Biochemist: The target is the hydrogenase maturation factor HypA from Fastidiosibacteraceae.

Target sequence: MHEFSLCQSVITIVLDKAKSMGYEAQAVRQIELGVGQLAGVDIESMRFWFPVAAKDTPLVQSILNIAIKPAWAHCLTCTHDYQLSRFYDACPKCQSHDKEILTGQDMLVEKIEFVTSE

Starting nanobody: QVQLVESGGGSVQAGGSLRLSCAASGNIFSIYAMGWFRQAPGKEREGVAALIVSDGSTYYADSVKGRFTVSLDNAKNTVYLQMNSLKPEDTALYYCAARFSSGTKRFLRPPIYDYWGQGTQVTVSA

Predicted starting complex, target first:
Amino acid sequence: MHEFSLCQSVITIVLDKAKSMGYEAQAVRQIELGVGQLAGVDIESMRFWFPVAAKDTPLVQSILNIAIKPAWAHCLTCTHDYQLSRFYDACPKCQSHDKEILTGQDMLVEKIEFVTSE
Amino acid sequence: QVQLVESGGGSVQAGGSLRLSCAASGNIFSIYAMGWFRQAPGKEREGVAALIVSDGSTYYADSVKGRFTVSLDNAKNTVYLQMNSLKPEDTALYYCAARFSSGTKRFLRPPIYDYWGQGTQVTVSA
Repeated sequence: MHEFSLCQSVITIVLDKAKSMGYEAQAVRQIELGVGQLAGVDIESMRFWFPVAAKDTPLVQSILNIAIKPAWAHCLTCTHDYQLSRFYDACPKCQSHDKEILTGQDMLVEKIEFVTSE
Repeated sequence: QVQLVESGGGSVQAGGSLRLSCAASGNIFSIYAMGWFRQAPGKEREGVAALIVSDGSTYYADSVKGRFTVSLDNAKNTVYLQMNSLKPEDTALYYCAARFSSGTKRFLRPPIYDYWGQGTQVTVSA
């Protein structure tokens, strides 16, 4: 399952980041994951599989929050920057499909929130 | 969230210098790049300079190369824009911006940036 493997990768990244920051893994309360519009990720599938992937890990009690990040392209014909929801969307100014994707193709752990100290 | 607060703007005569600061706070450990942008009245926001946090690489608009220098103080989580040999056409509202993701080489394009400051005014008189 593609999204299950992505959840496992997120867990690995969060555990590594928490360790490098000097926190106990069980202190992770919330994970802010940015998912690009064009990243090829099914958000509801990620939400479904995250608790399953986290079950036997220190992150079992943590919450995954997902923010969808807009995708942007730079038109190589008229140099207009434009938002797109699908890779094949044309430049709204000149209707060209010749573009470079500026952002919105990746997935990134943007923030880790830890429980407050006792 | 990330908060960006610019400071150091002001009025200066042509040929003068200013140093802008952008203090970053909040969950800043994921910042990949910092950029400086400017917008004059009636014009679109344009990229001025950018810095990649991990390796210190810098990018500059042609109009400011050799006059402006972007730098980072990791201990203070502050990015600076040193502006020398200022010209009246440098008059604008200057913004600091932060990008969380890698994956582009176009670091002076506004849409790649996730968080923006409120801006600080720079006015250069003839």

Structural biologist: All structures and binding effects here are computed predictions, and none comes from a laboratory measurement.

Biochemist: Numbering sequentially along each chain, the first change is S30D in the nanobody's CDR1. What does it do?

Structural biologist: Ser30 has no steady contact with the target, and replacing it is predicted to be tolerated. Asp30 forms a salt bridge with target Lys17, and binder Thr104 gains a hydrogen bond to target Glu100. These bring no net gain, so the starting design remains the parent.

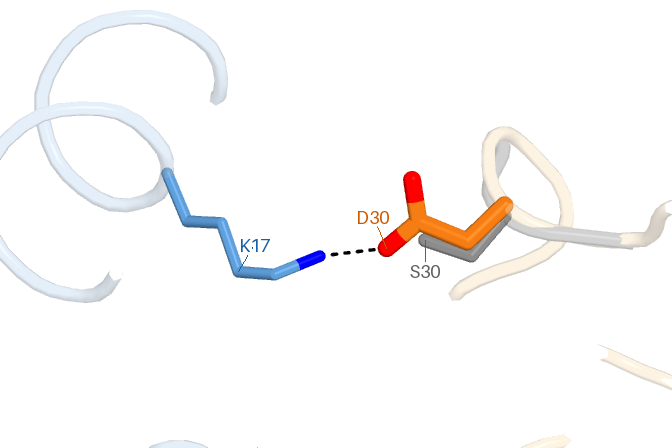
S30D near target Lys17, with the old binder overlaid on the new pose, the old side chain gray, the new one orange and target residues blue. Here and below, any dashes link polar atoms that lie close in one sampled model; a bond that most other predictions lack is treated as absent in the text.

Biochemist: What about R99N, in CDR3?

Structural biologist: Arg99 hydrogen-bonds to target Thr103. The mutant scores level with the parent and is set aside. Asn99 makes no lasting contact, which suggests the original bond contributes little.

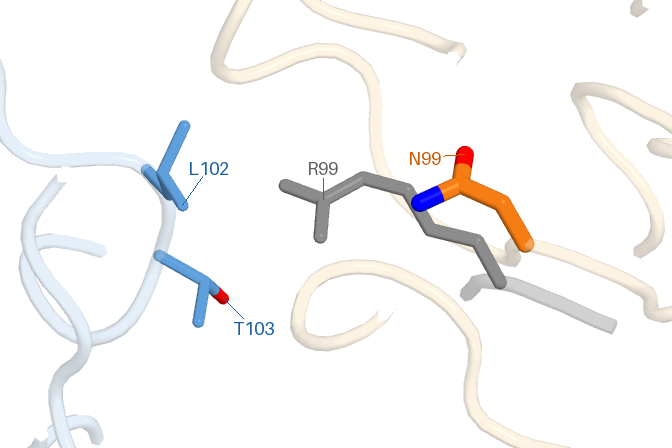
R99N with target Leu102 and Thr103.

Biochemist: And R109T, further along that loop?

Structural biologist: Arg109 forms a salt bridge with target Asp81 and rests against target Leu102. With threonine, computed binding goes down sharply, and the complex cannot be placed reliably. Threonine probably lacks both the reach and the charge to engage Asp81.

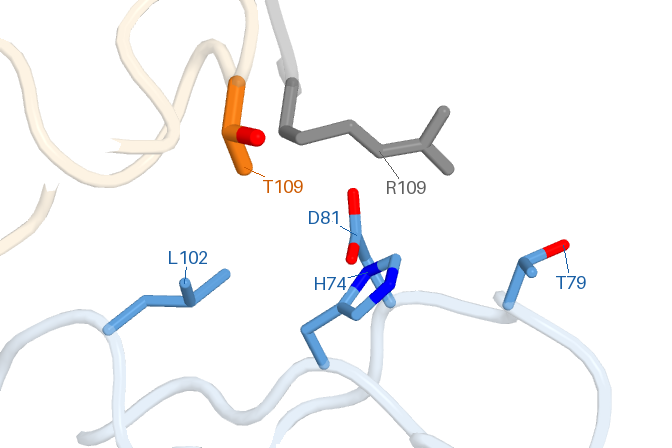
R109T with target His74, Thr79, Asp81 and Leu102.

Biochemist: How does D114N fare?

Structural biologist: Asp114, in CDR3, only grazes target Lys69. Removing its charge leaves computed binding about the same. Asn114 has no steady partner, while binder Phe100 settles against target Leu108. The parent keeps its aspartate.

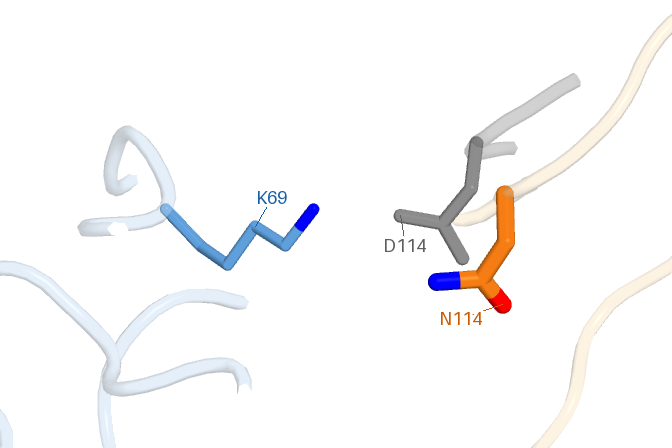
D114N with target Lys69.

Biochemist: What does R99I do?

Structural biologist: It replaces the arginine bonded to target Thr103 with a branched hydrocarbon. This is predicted to be tolerated, without an advantage. Ile99 has no stable contact. Elsewhere, binder Phe29 meets target Lys17, the backbone of binder Gly103 hydrogen-bonds to target Asp106, and binder Thr104 lies against target Thr103.

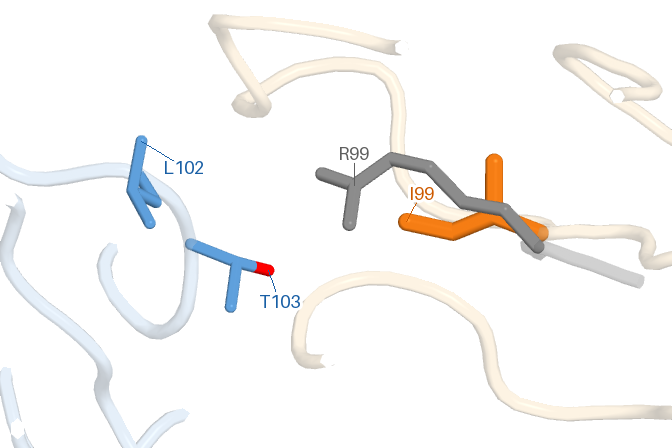
R99I with target Leu102 and Thr103.

Biochemist: And R109V?

Structural biologist: Valine replaces the arginine that touches target Asp81 and Leu102. The mutant is predicted to bind far worse, and its pose is uncertain. A small hydrophobic group might suit a leucine neighbor, but it apparently cannot stand in for the long, charged side chain.

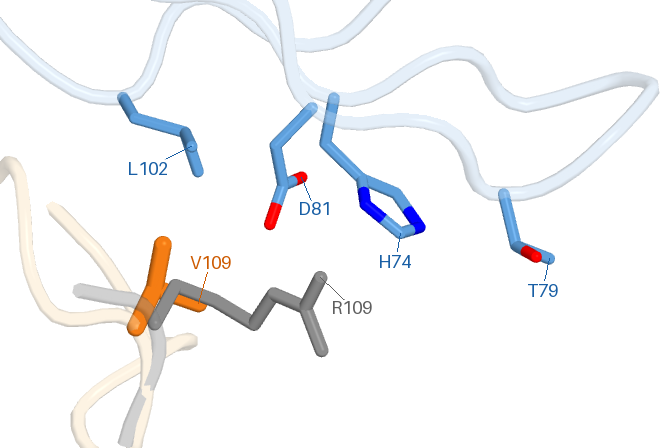
R109V with target His74, Thr79, Asp81 and Leu102.

Biochemist: What happens with R99M?

Structural biologist: Methionine is long and flexible like Arg99, but lacks the group that bonds to target Thr103. Computed binding hardly moves, and the parent stays. Met99 finds no regular partner, though binder Thr104 bonds to target Glu100 and binder Pro111 touches target Leu102. With asparagine, isoleucine and methionine all neutral, this arginine looks dispensable.

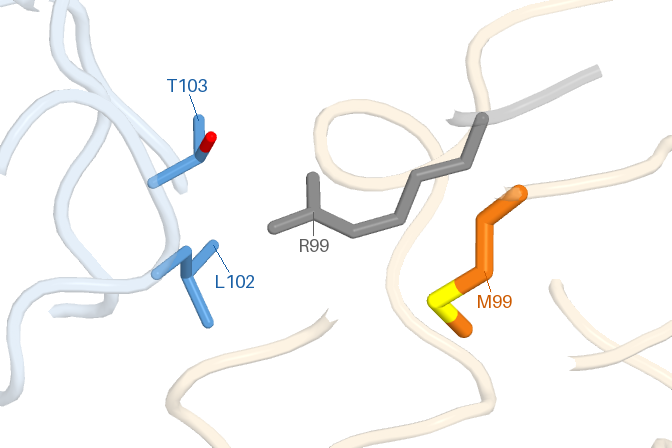
R99M with target Leu102 and Thr103.

Biochemist: How about R106T, also in CDR3?

Structural biologist: Arg106 lies against target His74, Glu100 and Leu102, and forms a salt bridge with the glutamate. The change is predicted to be damaging. No dependable pose emerges, but the likely cost is losing both the charge pair and the surface that a long side chain covers.

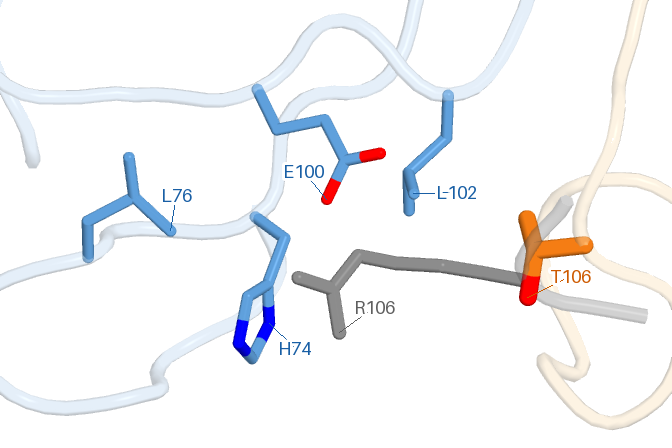
R106T with target His74, Leu76, Glu100 and Leu102.

Biochemist: And R109G?

Structural biologist: Glycine removes the whole side chain that meets target Asp81 and Leu102. This mutant scores far below the parent, with no trustworthy placement. Glycine may also loosen the loop, but threonine and valine fare similarly, so the missing arginine is the simplest explanation.

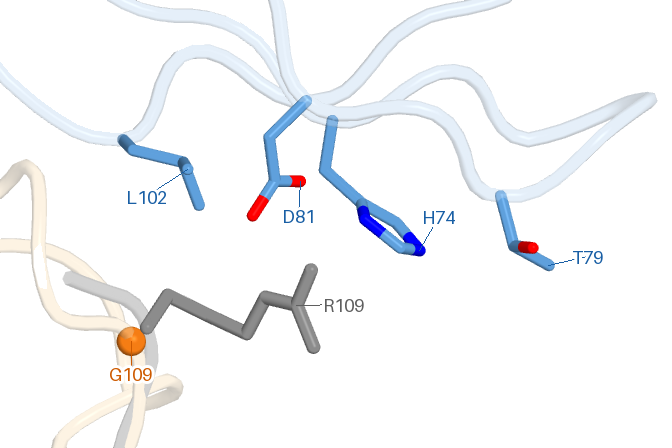
R109G with target His74, Thr79, Asp81 and Leu102.

Biochemist: What comes of F100L?

Structural biologist: The binder's Phe100, in CDR3, just brushes target Leu108. With leucine the nanobody is predicted to bind better, and this becomes the parent. Leu100 also only brushes Leu108, while binder Phe29 gains contact with target Lys17. That contact appears in the neutral R99I mutant too, so the contacts do not really explain the gain.

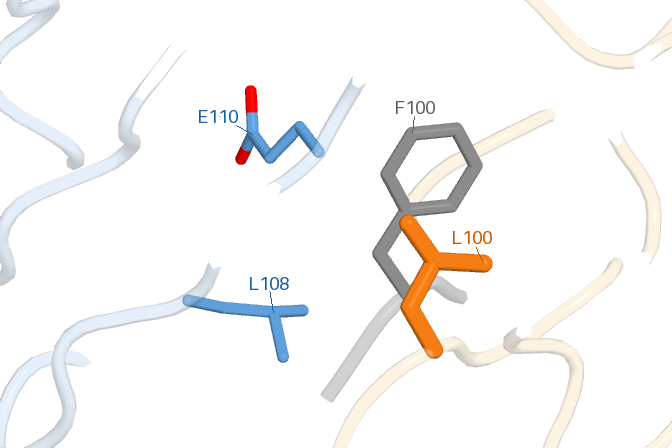
F100L with target Leu108 and Glu110.

Biochemist: With Leu100 in place, what does I28T do?

Structural biologist: Ile28, in CDR1, makes no consistent contact with the target. The change is predicted to be neutral and is not kept. Thr28 is equally unengaged, which probably explains why added polarity matters so little.

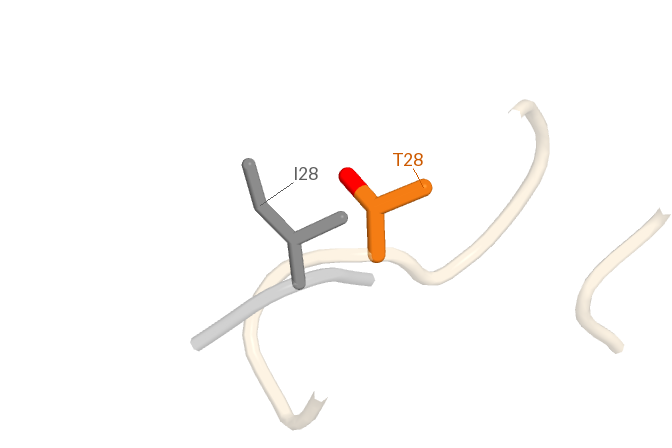
I28T, with no target residue close enough to draw.

Biochemist: And next door, F29Q?

Structural biologist: In this parent, Phe29 leans on target Lys17. The mutant scores about the same. Gln29 makes only a glancing contact with target Met21, so the ring seems to contribute little in this pose. The parent retains phenylalanine.

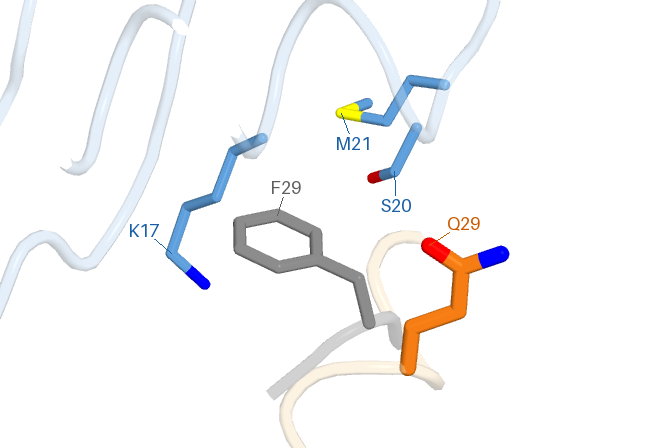
F29Q with target Lys17, Ser20 and Met21.

Biochemist: What about R106D?

Structural biologist: It reverses the charge of the arginine that pairs with target Glu100 and covers target His74 and Leu102. Computed binding drops steeply, and the pose is unresolved. Besides losing those contacts, aspartate would plausibly repel Glu100, which fits a larger penalty than threonine incurs.

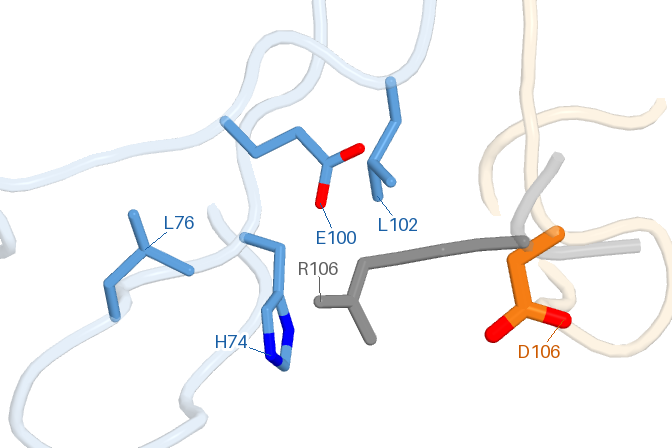
R106D with target His74, Leu76, Glu100 and Leu102.

Biochemist: How does S30R turn out?

Structural biologist: Ser30 now lightly touches target Lys17 and Val109. Arginine is predicted to be advantageous, and joins Leu100 in the new parent. Arg30 itself holds no steady contact. Instead, binder Phe29 gains packing against target Ile13 and Val109, plus a backbone hydrogen bond to target Lys17. The benefit may be indirect, through the way CDR1 sits. Aspartate at position 30 makes a direct salt bridge in the starting design, yet gains nothing.

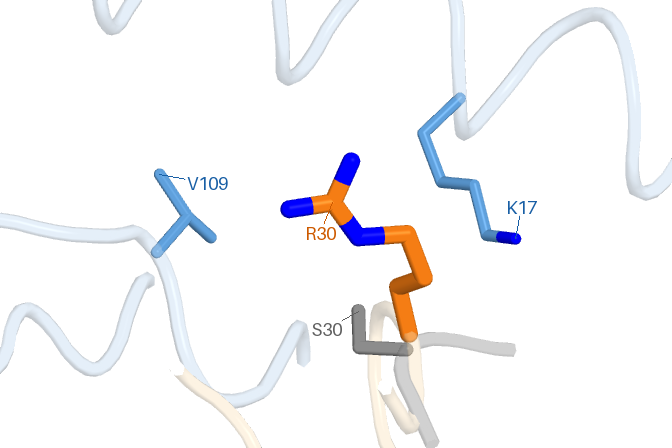
S30R with target Lys17 and Val109.

Biochemist: And R106H on that parent?

Structural biologist: Here Arg106 hydrogen-bonds to target His74, alongside its packing and its salt bridge to target Glu100. The histidine mutant is predicted to bind much worse. His106 still touches Glu100 and Leu102 and hydrogen-bonds to the glutamate, but the salt bridge and its His74 contacts are gone. Nearby, binder Thr104 trades its Glu100 bond and Leu102 packing for a bond to the Leu102 backbone, and binder Asp114 loses a salt bridge with target Lys69. New bonds from binder Arg99 to target Thr103 and binder Arg109 to target His74 do not compensate. Histidine is shorter and mostly uncharged, so all three replacements point to a need for length and positive charge.

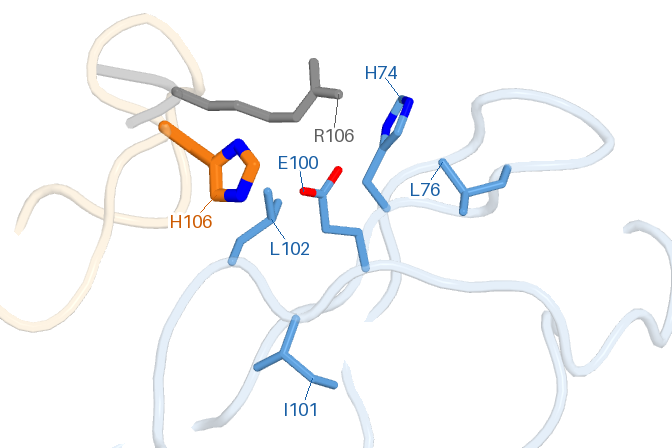
R106H with target His74, Leu76, Glu100, Ile101 and Leu102.

Biochemist: What does F29D do?

Structural biologist: Phe29 now nestles among target Ile13, Lys17, Val109, Glu110 and Ile112, and its backbone hydrogen-bonds to Lys17 and to the backbone of Glu110. The change is predicted to be severely damaging. Asp29 holds no steady contact, and the salt bridge from binder Asp114 to target Lys69 disappears, although binder Arg109 picks up target His74. A carboxylate is probably ill suited to this largely hydrophobic patch. The tolerated glutamine belongs to an earlier parent with a much less engaged Phe29, so both chemistry and context may matter.

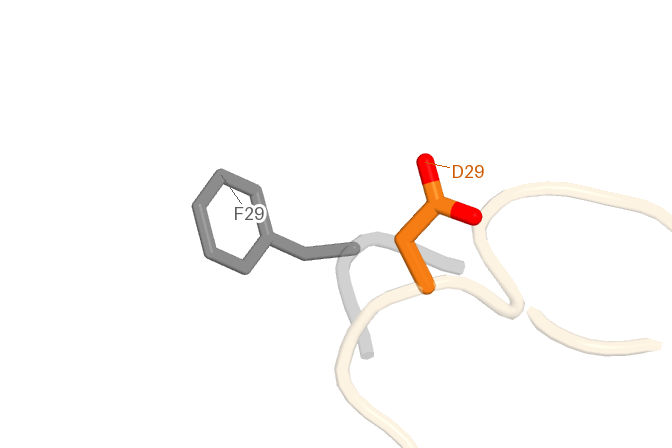
F29D, with the old binder overlaid on the new pose and no target residue close enough to draw.

Biochemist: What about S101Y, in CDR3?

Structural biologist: Ser101 skims target Thr103, Asp106 and Leu108. With tyrosine, computed binding goes up, and the mutant becomes the parent. Tyr101 packs against target Lys69, Asp106, Met107, Leu108 and Glu110, and hydrogen-bonds to Glu110 and the backbone of target Gly34. The ring seems to fill space that serine leaves empty, while its hydroxyl suits the polar groups around it.

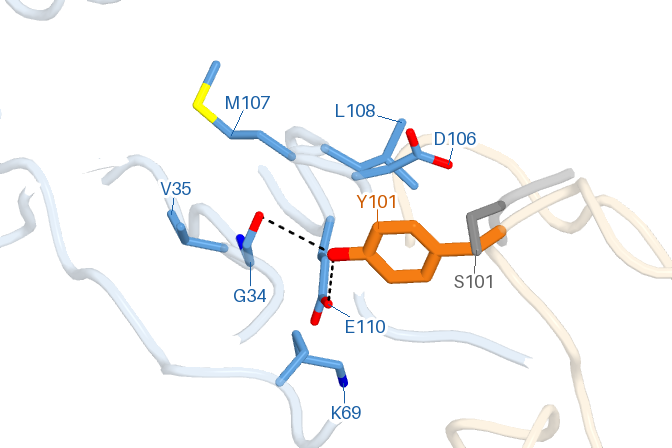
S101Y with target Gly34, Val35, Lys69, Asp106, Met107, Leu108 and Glu110.

Biochemist: And Y101N?

Structural biologist: That exchanges the ring, with its broad packing and its bonds to target Gly34 and Glu110, for a small amide. The mutant scores below the parent, so tyrosine stays. Asn101 makes only faint contact with target Leu102, Thr103, Asp106 and Leu108, much like serine. Hydrogen-bonding ability without the bulk and reach appears insufficient.

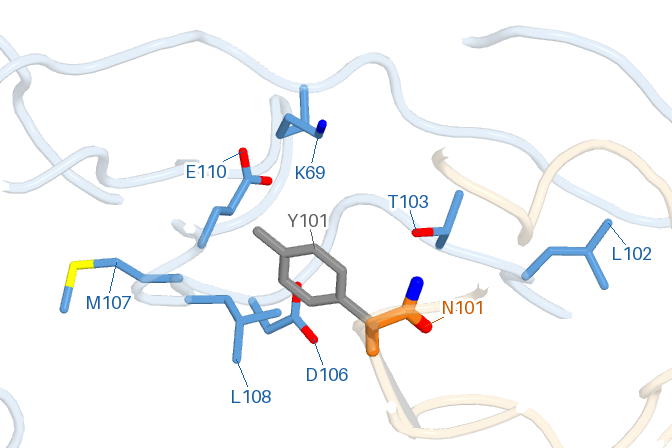
Y101N with target Lys69, Leu102, Thr103, Asp106, Met107, Leu108 and Glu110.

Biochemist: Which design comes out best overall?

Structural biologist: The one carrying S30R, F100L and S101Y. It is predicted to bind far better than the starting nanobody, with a confidently modelled interface.

Final sequence: QVQLVESGGGSVQAGGSLRLSCAASGNIFRIYAMGWFRQAPGKEREGVAALIVSDGSTYYADSVKGRFTVSLDNAKNTVYLQMNSLKPEDTALYYCAARLYSGTKRFLRPPIYDYWGQGTQVTVSA

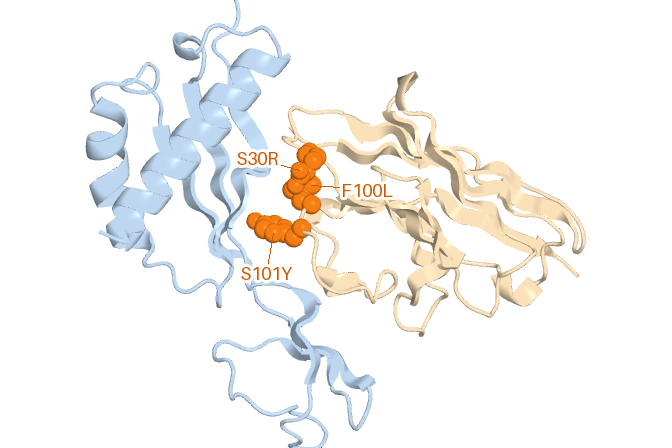
The whole final complex, with the target pale blue, the binder pale orange and side chains that differ from the start as orange spheres.

Biochemist: So what does this target want from a binder?

Structural biologist: The predictions favor two long, positive side chains in CDR3: Arg106 for target Glu100 and Arg109 for target Asp81, both also resting on target Leu102. Binder Thr104 and Ile112 add to the cover on that leucine, and binder Pro111 lies against target Trp72 and Asp81, though these three are never varied.

They also favor a large aromatic with a polar tip at binder position 101, where tyrosine spans target Asp106 to Leu108 and bonds to target Gly34 and Glu110. In CDR1, the final pose favors hydrophobic Phe29 against target Ile13, Val109 and Ile112. Binder Arg30 and Leu100 help computed binding for less clear reasons, although Leu100 ends up against target Glu110.

Binder positions 28 and 99 look permissive. So does 114 in the starting design, but that aspartate later pairs with target Lys69, so its tolerance may not carry over. The predictions argue against shortening or neutralizing the arginines at 106 and 109, placing an acid at 106 or at the engaged position 29, and putting a small polar residue at 101.